The target is the DUF3077 domain-containing protein from Pseudomonas.

Target sequence: MIKPTPNPPSPRNGHLFTVSPDIQTEALLANASEDLLSISAIAADLADDVEGRSRSVALAISRMADGVYLLVERALDHIDSPNPAAPAVKA

Starting nanobody, numbered sequentially rather than by an antibody scheme: QVQLVESGGGLVQAGGSLRLSCAASGFEGGFRALYWYRQAPGKEREWVAAILISSGTSEYADSVKGRFTISRDNAKNTVYLQMNSLKPEDTAVYYCYVRDGGKYWGQGTQVTVSA

Here is the predicted structure of the unmutated complex.
Amino acid sequence: MIKPTPNPPSPRNGHLFTVSPDIQTEALLANASEDLLSISAIAADLADDVEGRSRSVALAISRMADGVYLLVERALDHIDSPNPAAPAVKA
Amino acid sequence: QVQLVESGGGLVQAGGSLRLSCAASGFEGGFRALYWYRQAPGKEREWVAAILISSGTSEYADSVKGRFTISRDNAKNTVYLQMNSLKPEDTAVYYCYVRDGGKYWGQGTQVTVSA
């Protein structure tokens, strides 16, 4: 179904209720983060079943997935505002 | 009840070393990654280091690479930040952070590096 009013988007004010890009991005990155953990675990498991060059490749894949996971989680942290305005620990 | 407690901060001379600890409790089934952040007075909080608990894979901010080492002791649910060759620019409150079903910050530990 085609919308009859292809207006240019008003910057945040004329919106009915639009999903914040940060909320959608957070969900996408969280899903990617889970996939990276799975890739790492699968590669580590493969490394235990093979030897030589194949083992080295599997370990490299696992390590790369770990590194990318940590980068994605940093990006999620930045989106979530790293400000300690609401500390988890109180006196 | 989820809790993160930092310790090991203090006053040290430039070139010295400190080891920070972040003890985690209340995470059912453990946690996946832990991050160290720091915040100097009047500055934005900045990321310092991260570790993936399962593998020990670690990442560092460029400003601390080669001087800081993050490590874990899974039996104690504790992550460490070994800080060597400290500089006055490293002076900050250091926080550990875990994102696992929620966002959890410790209360921080002060590190002060004097010239």

Every structure and outcome below came from computer prediction, and none was measured in an experiment.

The first mutant, E28P in CDR1, left predicted binding about unchanged. The binder's Glu28 had made no steady contact with the target, so there was little to lose. The proline version could not be placed reliably, which left its contacts uncertain, and the starting design was kept.

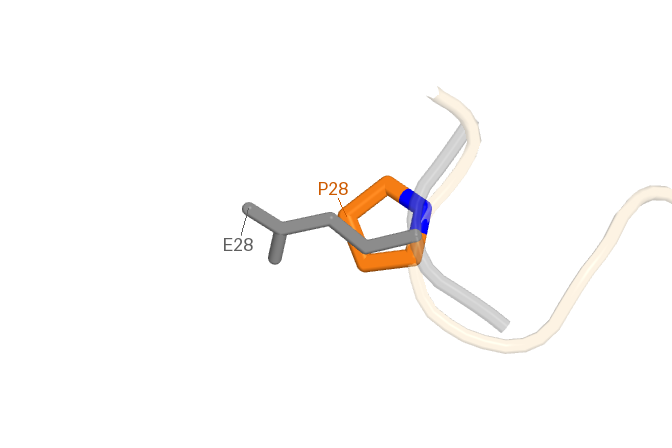
E28P, with no target residue near enough to draw; in the close-ups, old side chains are gray, new ones orange and target residues blue. Only one of the repeated predictions is pictured each time, with dashes for its possible hydrogen bonds; a bond that most other predictions lack is treated as absent in the text.

S58M, in CDR2, was predicted to be neutral. Neither the serine nor the longer, greasier methionine held a consistent contact with the target, so the extra hydrophobic surface apparently went unused. The swap was not kept.

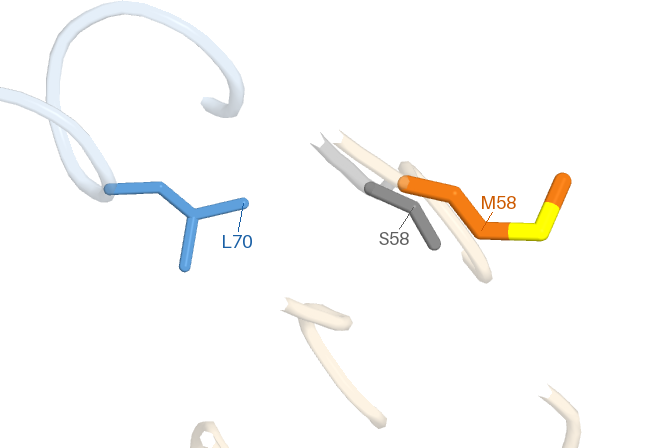
S58M, shown with the target's Leu70.

With E59W+Y97L, predicted affinity decreased. In the starting design, Glu59 in CDR2 lay against the target's Leu70, while Tyr97 in CDR3 rested on the target's Asp77 and hydrogen-bonded to it. Leucine cannot make that bond, and tryptophan needs much more room than glutamate. Either could have mattered, but the mutant had no trustworthy binding pose to tell them apart. Both swaps were dropped.

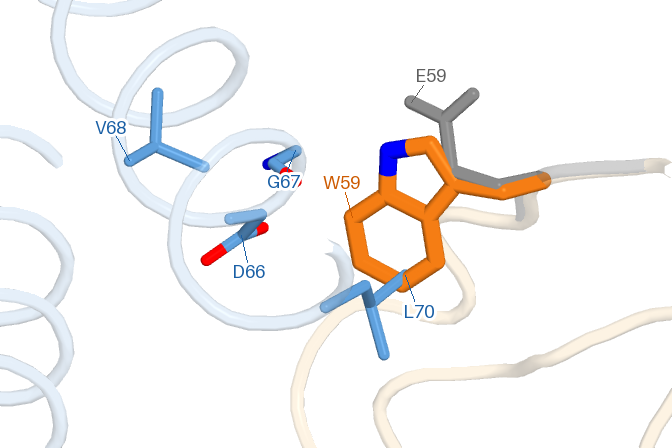
E59W laid onto the earlier design's pose, with target residues Asp66, Gly67, Val68 and Leu70.

S55R+R99Y was predicted to weaken binding and was also discarded. Ser55 in CDR2 had hydrogen-bonded to the target's Asp66, and Arg99 in CDR3 had formed a salt bridge with the target's Glu73 while leaning on Leu76. The pair replaced a small hydroxyl side chain with a long one and removed a positive charge beside an acid. Both were plausible costs, though the model was too uncertain to show the new contacts.

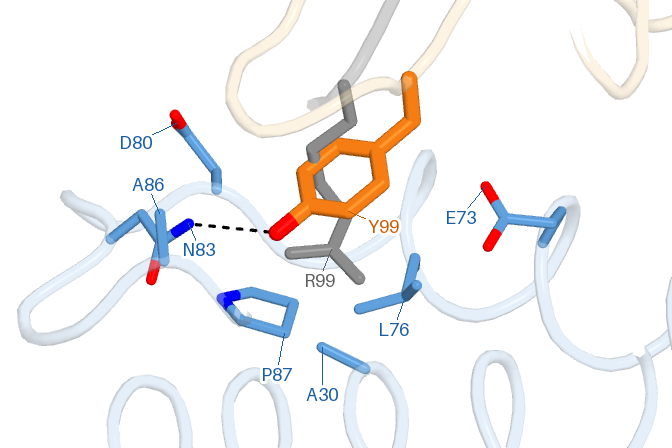
R99Y among target residues including Glu73, Leu76 and Asp80.

Y35R, in CDR1, increased predicted affinity. Tyr35 had hydrogen-bonded to the backbone of the target's Leu70 and packed against Leu70, Glu73 and Arg74. Arginine traded those contacts for salt bridges with Glu73 and Asp77. These acids sit one turn apart on a target helix, a spacing that suits a long side chain with a broad, positively charged tip.

Nearby, the binder's Arg99 gained a salt bridge to Asp77 and its Glu59 reached the target's Leu71, while Tyr97 lost its hydrogen bond to Asp77. Charge pairing seemed to be worth more here than aromatic packing. This mutant became the best design so far.

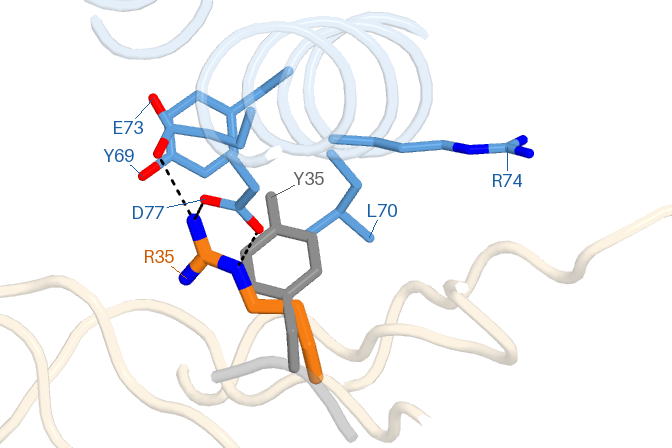
Y35R, with target residues Tyr69, Leu70, Glu73, Arg74 and Asp77.

I51L+S55L, both in CDR2, was predicted to destabilize the complex severely. Ile51 had only grazed the target's Leu70, whereas Ser55 had hydrogen-bonded to Asp66. Leucine at 55 offers a carboxylate nothing to bond with, which made it the more obvious suspect. However, no dependable pose emerged, and a change in how residue 51 supported the loop could also have contributed. Neither swap was kept.

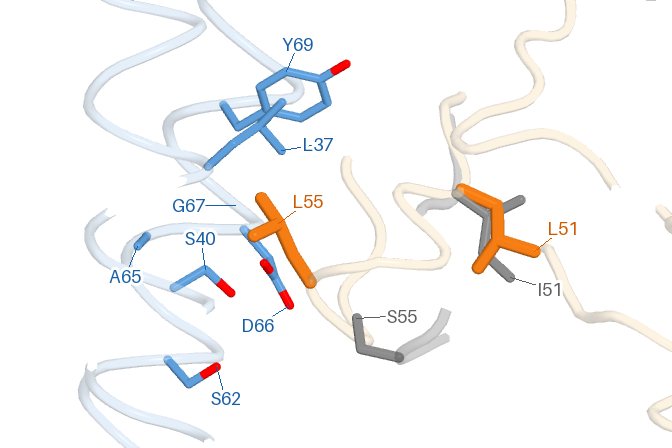
S55L and I51L laid onto the earlier design's pose, near target residues including Ser62, Asp66 and Tyr69.

For S58A+R99K, predicted binding was improved. Alanine at 58 just brushed the target's Leu70, as the serine had in the best design so far. The visible change was in CDR3: Arg99 had paired with the target's Glu73 and Asp77 and touched Leu76, while Lys99 paired with Asp77 and Asp80, further along the same acidic stripe. That shift was a plausible source of the gain, but neither swap was tested alone. Both were carried forward.

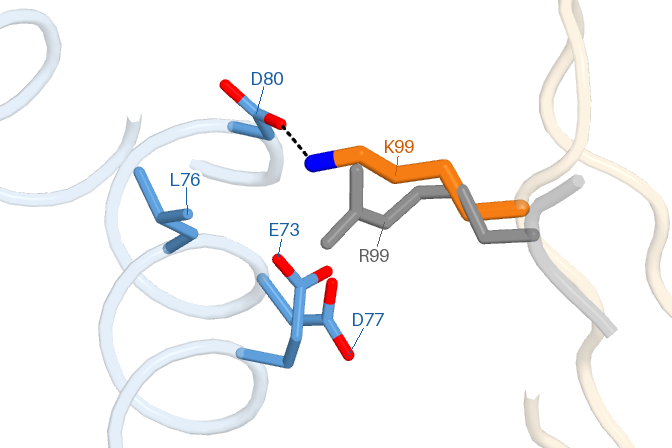
R99K, with the target's Glu73, Leu76, Asp77 and Asp80.

T57I+E59V made no real difference to predicted affinity. In CDR2, Thr57 had touched and hydrogen-bonded to the target's Asp66; isoleucine gave up the bond and packed against both Arg63 and Asp66. Valine at 59 covered the same target residues as the glutamate, Gly67, Leu70 and Leu71, suggesting that this site did not need a charge. The framework's Tyr37 also lost its hydrogen bond to the target's Asp77. Gains and losses may have cancelled, and the pair was left behind.

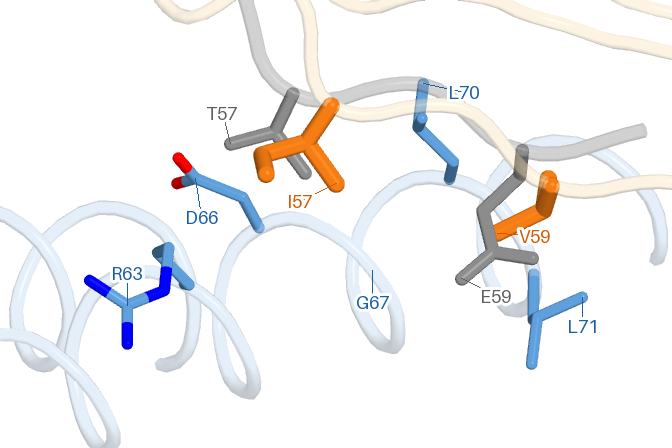
T57I and E59V, with target residues Arg63, Asp66, Gly67, Leu70 and Leu71.

I51Y was predicted to be neutral and was not adopted. Despite its size, tyrosine made only the same glancing contact with the target's Leu70 as isoleucine had. This CDR2 position appeared to contribute little directly to the interface.

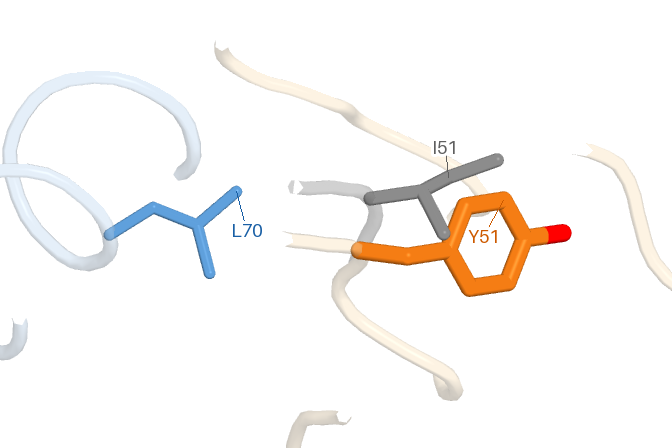
I51Y, shown with the target's Leu70.

R35Y, which restored the original CDR1 residue, sharply decreased predicted affinity. The salt bridges to the target's Glu73 and Asp77 disappeared, and tyrosine returned to bonding with the Leu70 backbone and packing against Leu70 and Arg74. Elsewhere on the binder, Ala50 met Leu70 and Tyr97 regained its hydrogen bond to Asp77, while Tyr37 lost its own. The recovered contacts evidently could not replace the charge pairing, so Arg35 stayed.

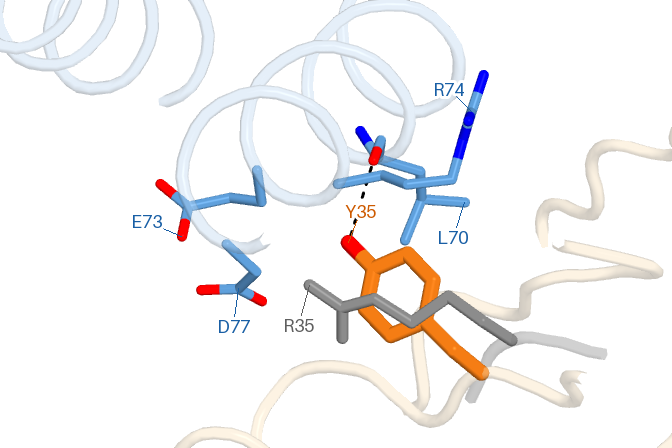
R35Y, with the target's Leu70, Glu73, Arg74 and Asp77.

R35Y+T57V was predicted to be deleterious. Tyr35 again gave up the salt bridges, bonding to the backbone of the target's Leu70 and resting on Arg74, with the same shifts at the binder's Ala50, Tyr97 and Tyr37. Valine at 57 exchanged threonine's hydrogen bond to Asp66 for packing against the target's Arg63 and Asp66. The drop was smaller than for R35Y alone on the same parent, hinting that the valine helped, but the mutant was not kept.

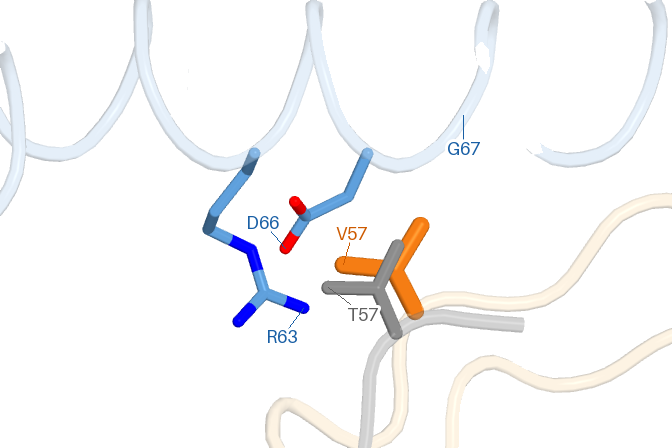
T57V, with target residues Arg63, Asp66 and Gly67.

After A58G, predicted binding was essentially unchanged. Glycine, like alanine, was only marginally in touch with the target's Leu70. Together with the earlier methionine result, this suggested that the interface depended little on the side chain at 58. Alanine remained.

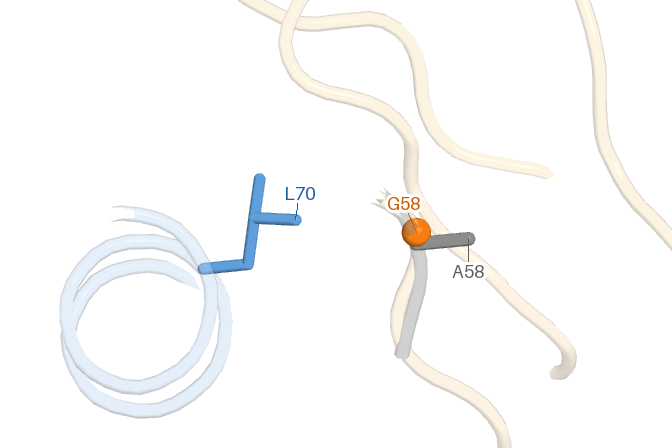
A58G, shown with the target's Leu70.

R35W was predicted to weaken binding greatly. Tryptophan behaved much like tyrosine, hydrogen-bonding to the backbone of the target's Leu70 and packing against Leu70 and Glu73. The binder's Ala50 again met Leu70, and its Tyr97 again bonded to Asp77. A larger ring still could not form salt bridges with Glu73 and Asp77, which supported the view that this site favored positive charge over bulk. Arginine was retained.

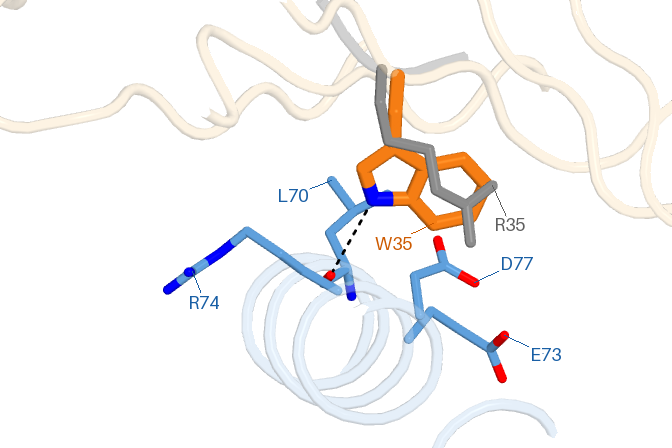
R35W, with the target's Leu70, Glu73, Arg74 and Asp77.

L52K, in CDR2, was predicted to stabilize the complex. Leu52 had packed against the target's Asp66, Tyr69 and Leu70. Lysine kept all of that and added a salt bridge to Asp66, probably because its hydrocarbon stem can stand in for leucine while its amino group reaches the acid. The binder's Ala50 also gained contact with Leu70, and Thr57 lost its hydrogen bond to Asp66. This became the best design so far.

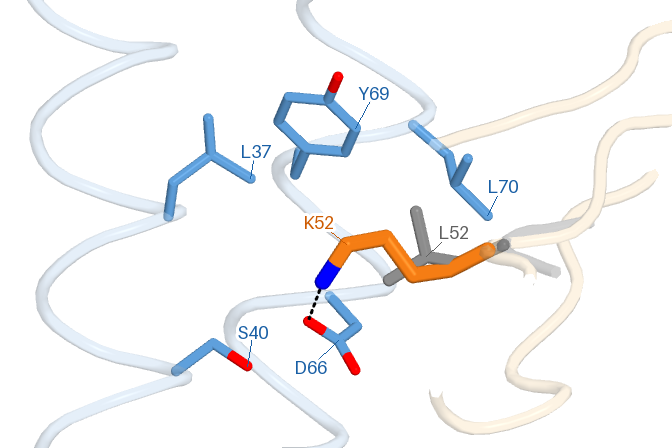
L52K, with target residues Leu37, Ser40, Asp66, Tyr69 and Leu70.

R35Y, now made alongside Lys52, reduced predicted binding by a wide margin. Tyrosine packed against the target's Leu70 and bonded to its backbone, and the binder's Tyr97 settled back onto Asp77 with a hydrogen bond. The salt bridges from position 35 to Glu73 and Asp77 were lost, as was the one from Lys99 to the target's Asp80. The new charge pair in CDR2 had apparently not made Arg35 dispensable, and the swap was rejected.

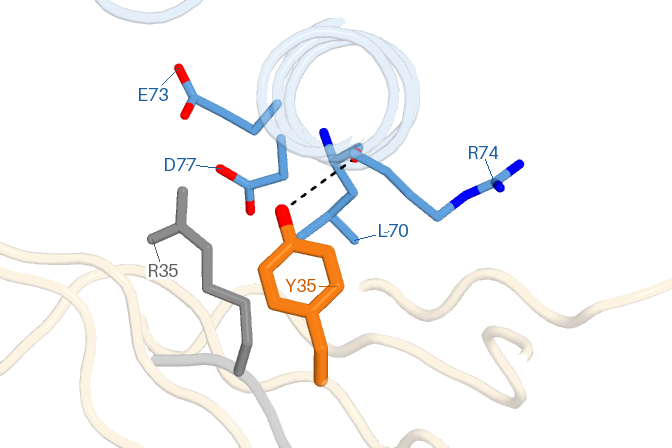
R35Y, shown with target residues Leu70, Glu73, Arg74 and Asp77.

K52H+K103Y decreased predicted affinity. Histidine preserved the packing against the target's Asp66, Tyr69 and Leu70, but made a hydrogen bond to Asp66 in place of the salt bridge. In CDR3, Lys103 had hydrogen-bonded to the backbone of the target's Asp80, a residue that tyrosine hardly reached. Each swap replaced a positive side chain near an acid with a mostly or fully neutral one, so either could have been responsible. Both lysines stayed.

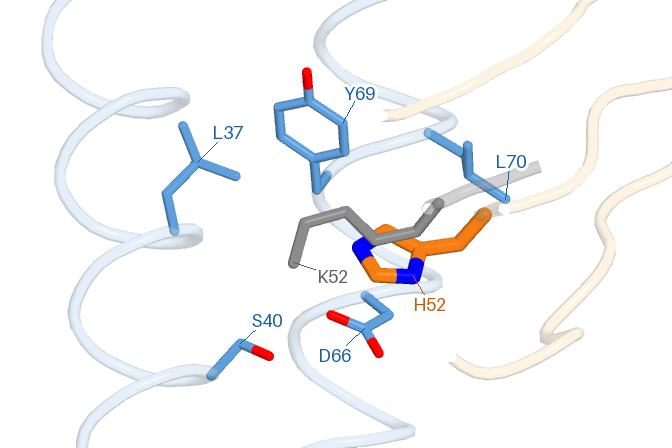
K52H, with target residues Leu37, Ser40, Asp66, Tyr69 and Leu70.

S55Q+K103L was predicted to be strongly deleterious. Ser55 had hydrogen-bonded to the target's Asp66 and made a backbone hydrogen bond with Arg63, while Lys103 had bonded to the backbone of Asp80. Glutamine is polar but may be too long for serine's geometry, and leucine has no donor in its side chain. The mutant's position on the target was poorly defined, so these remained guesses, and it was set aside.

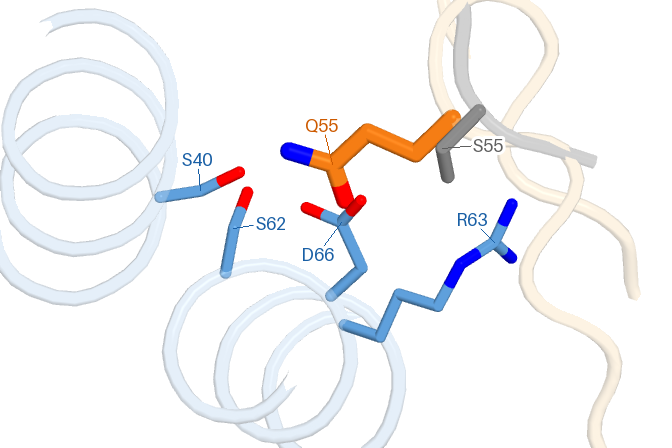
S55Q laid onto the earlier design's pose, with the target's Ser40, Ser62, Arg63 and Asp66.

With A58I+Y97L, predicted affinity fell steeply. Ala58 had only skimmed the target's Leu70, and Tyr97 by now had little contact with Asp77, so the old contacts did not explain the loss. Nor was there a reliable new pose to inspect. Both mutants containing Y97L fared poorly, which could mean that the tyrosine supported the binder's own structure, but each included another swap. This pair was dropped.

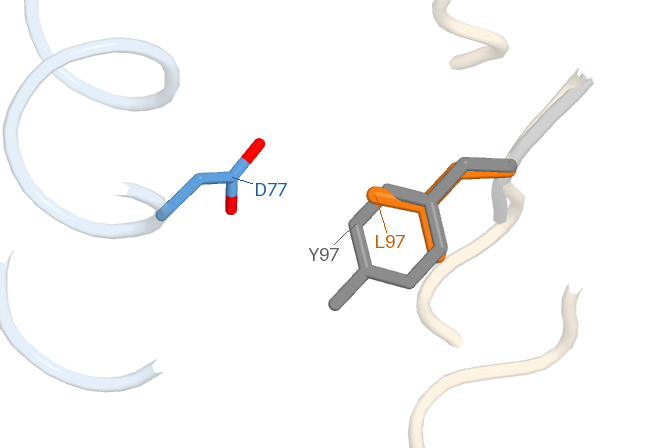
Y97L laid onto the earlier design's pose, with the target's Asp77.

R32K+T57V was predicted to strengthen binding. In CDR1, lysine lay against the target's Leu37 just as arginine had. Thr57 had already lost its hydrogen bond to the target's Asp66 when Lys52 arrived, so valine, which has a similar shape, could extend the packing to Arg63 without giving up a bond. This agreed with the earlier hint in favor of valine, although a contribution from Lys32 could not be excluded. Both swaps were kept.

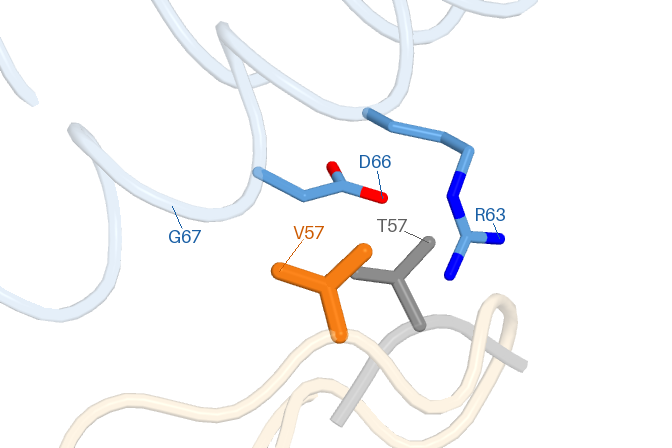
T57V, shown with the target's Arg63, Asp66 and Gly67.

That mutant was the best design overall. It carried R32K+Y35R+L52K+T57V+S58A+R99K, had a confidently modelled interface, and was predicted to bind far better than the starting nanobody.

Final sequence: QVQLVESGGGLVQAGGSLRLSCAASGFEGGFKALRWYRQAPGKEREWVAAIKISSGVAEYADSVKGRFTISRDNAKNTVYLQMNSLKPEDTAVYYCYVKDGGKYWGQGTQVTVSA

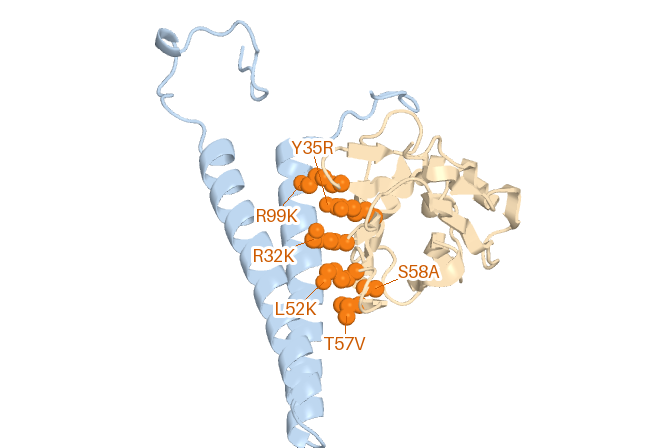
The final complex, with the target in pale blue, the binder in pale orange and the side chains that differ from the start as orange spheres.

Above all, the predictions favored positive side chains facing the acids along the target's helix. The clearest case was the binder's Arg35, which bridged Glu73 and Asp77. In the final model, Lys99 paired with Glu73, Asp77 and Asp80, Lys103 paired with Asp80, and Tyr37 added a hydrogen bond to Asp77. At the other end of the site, Lys52 combined a salt bridge to the target's Asp66 with packing against Tyr69 and Leu70.

Around those charges, the models favored a small hydrogen-bonding serine at binder position 55 and a compact nonpolar valine at 57, both beside the target's Arg63 and Asp66, though neither position was changed alone. Binder residue 59 covered the target's Gly67, Leu70 and Leu71 as either glutamate or valine, and Lys32 rested on Leu37. The framework added packing that no swap tested: Trp47 on the target's Arg74, and Trp105, Arg45 and Tyr95 on its loop residues Pro82, Pro84 and Pro87, respectively.

The main thing to avoid was an aromatic residue at 35, which lowered predicted affinity even though it packed and hydrogen-bonded. Enlarging Ser55, putting leucine at 97, or removing the positive charge at 52, 99 or 103 also went with weaker predicted binding, but only in double mutants, so those warnings were less certain. Single swaps at 28, 51 and 58, on or beyond the edge of the interface, offered no predicted gain.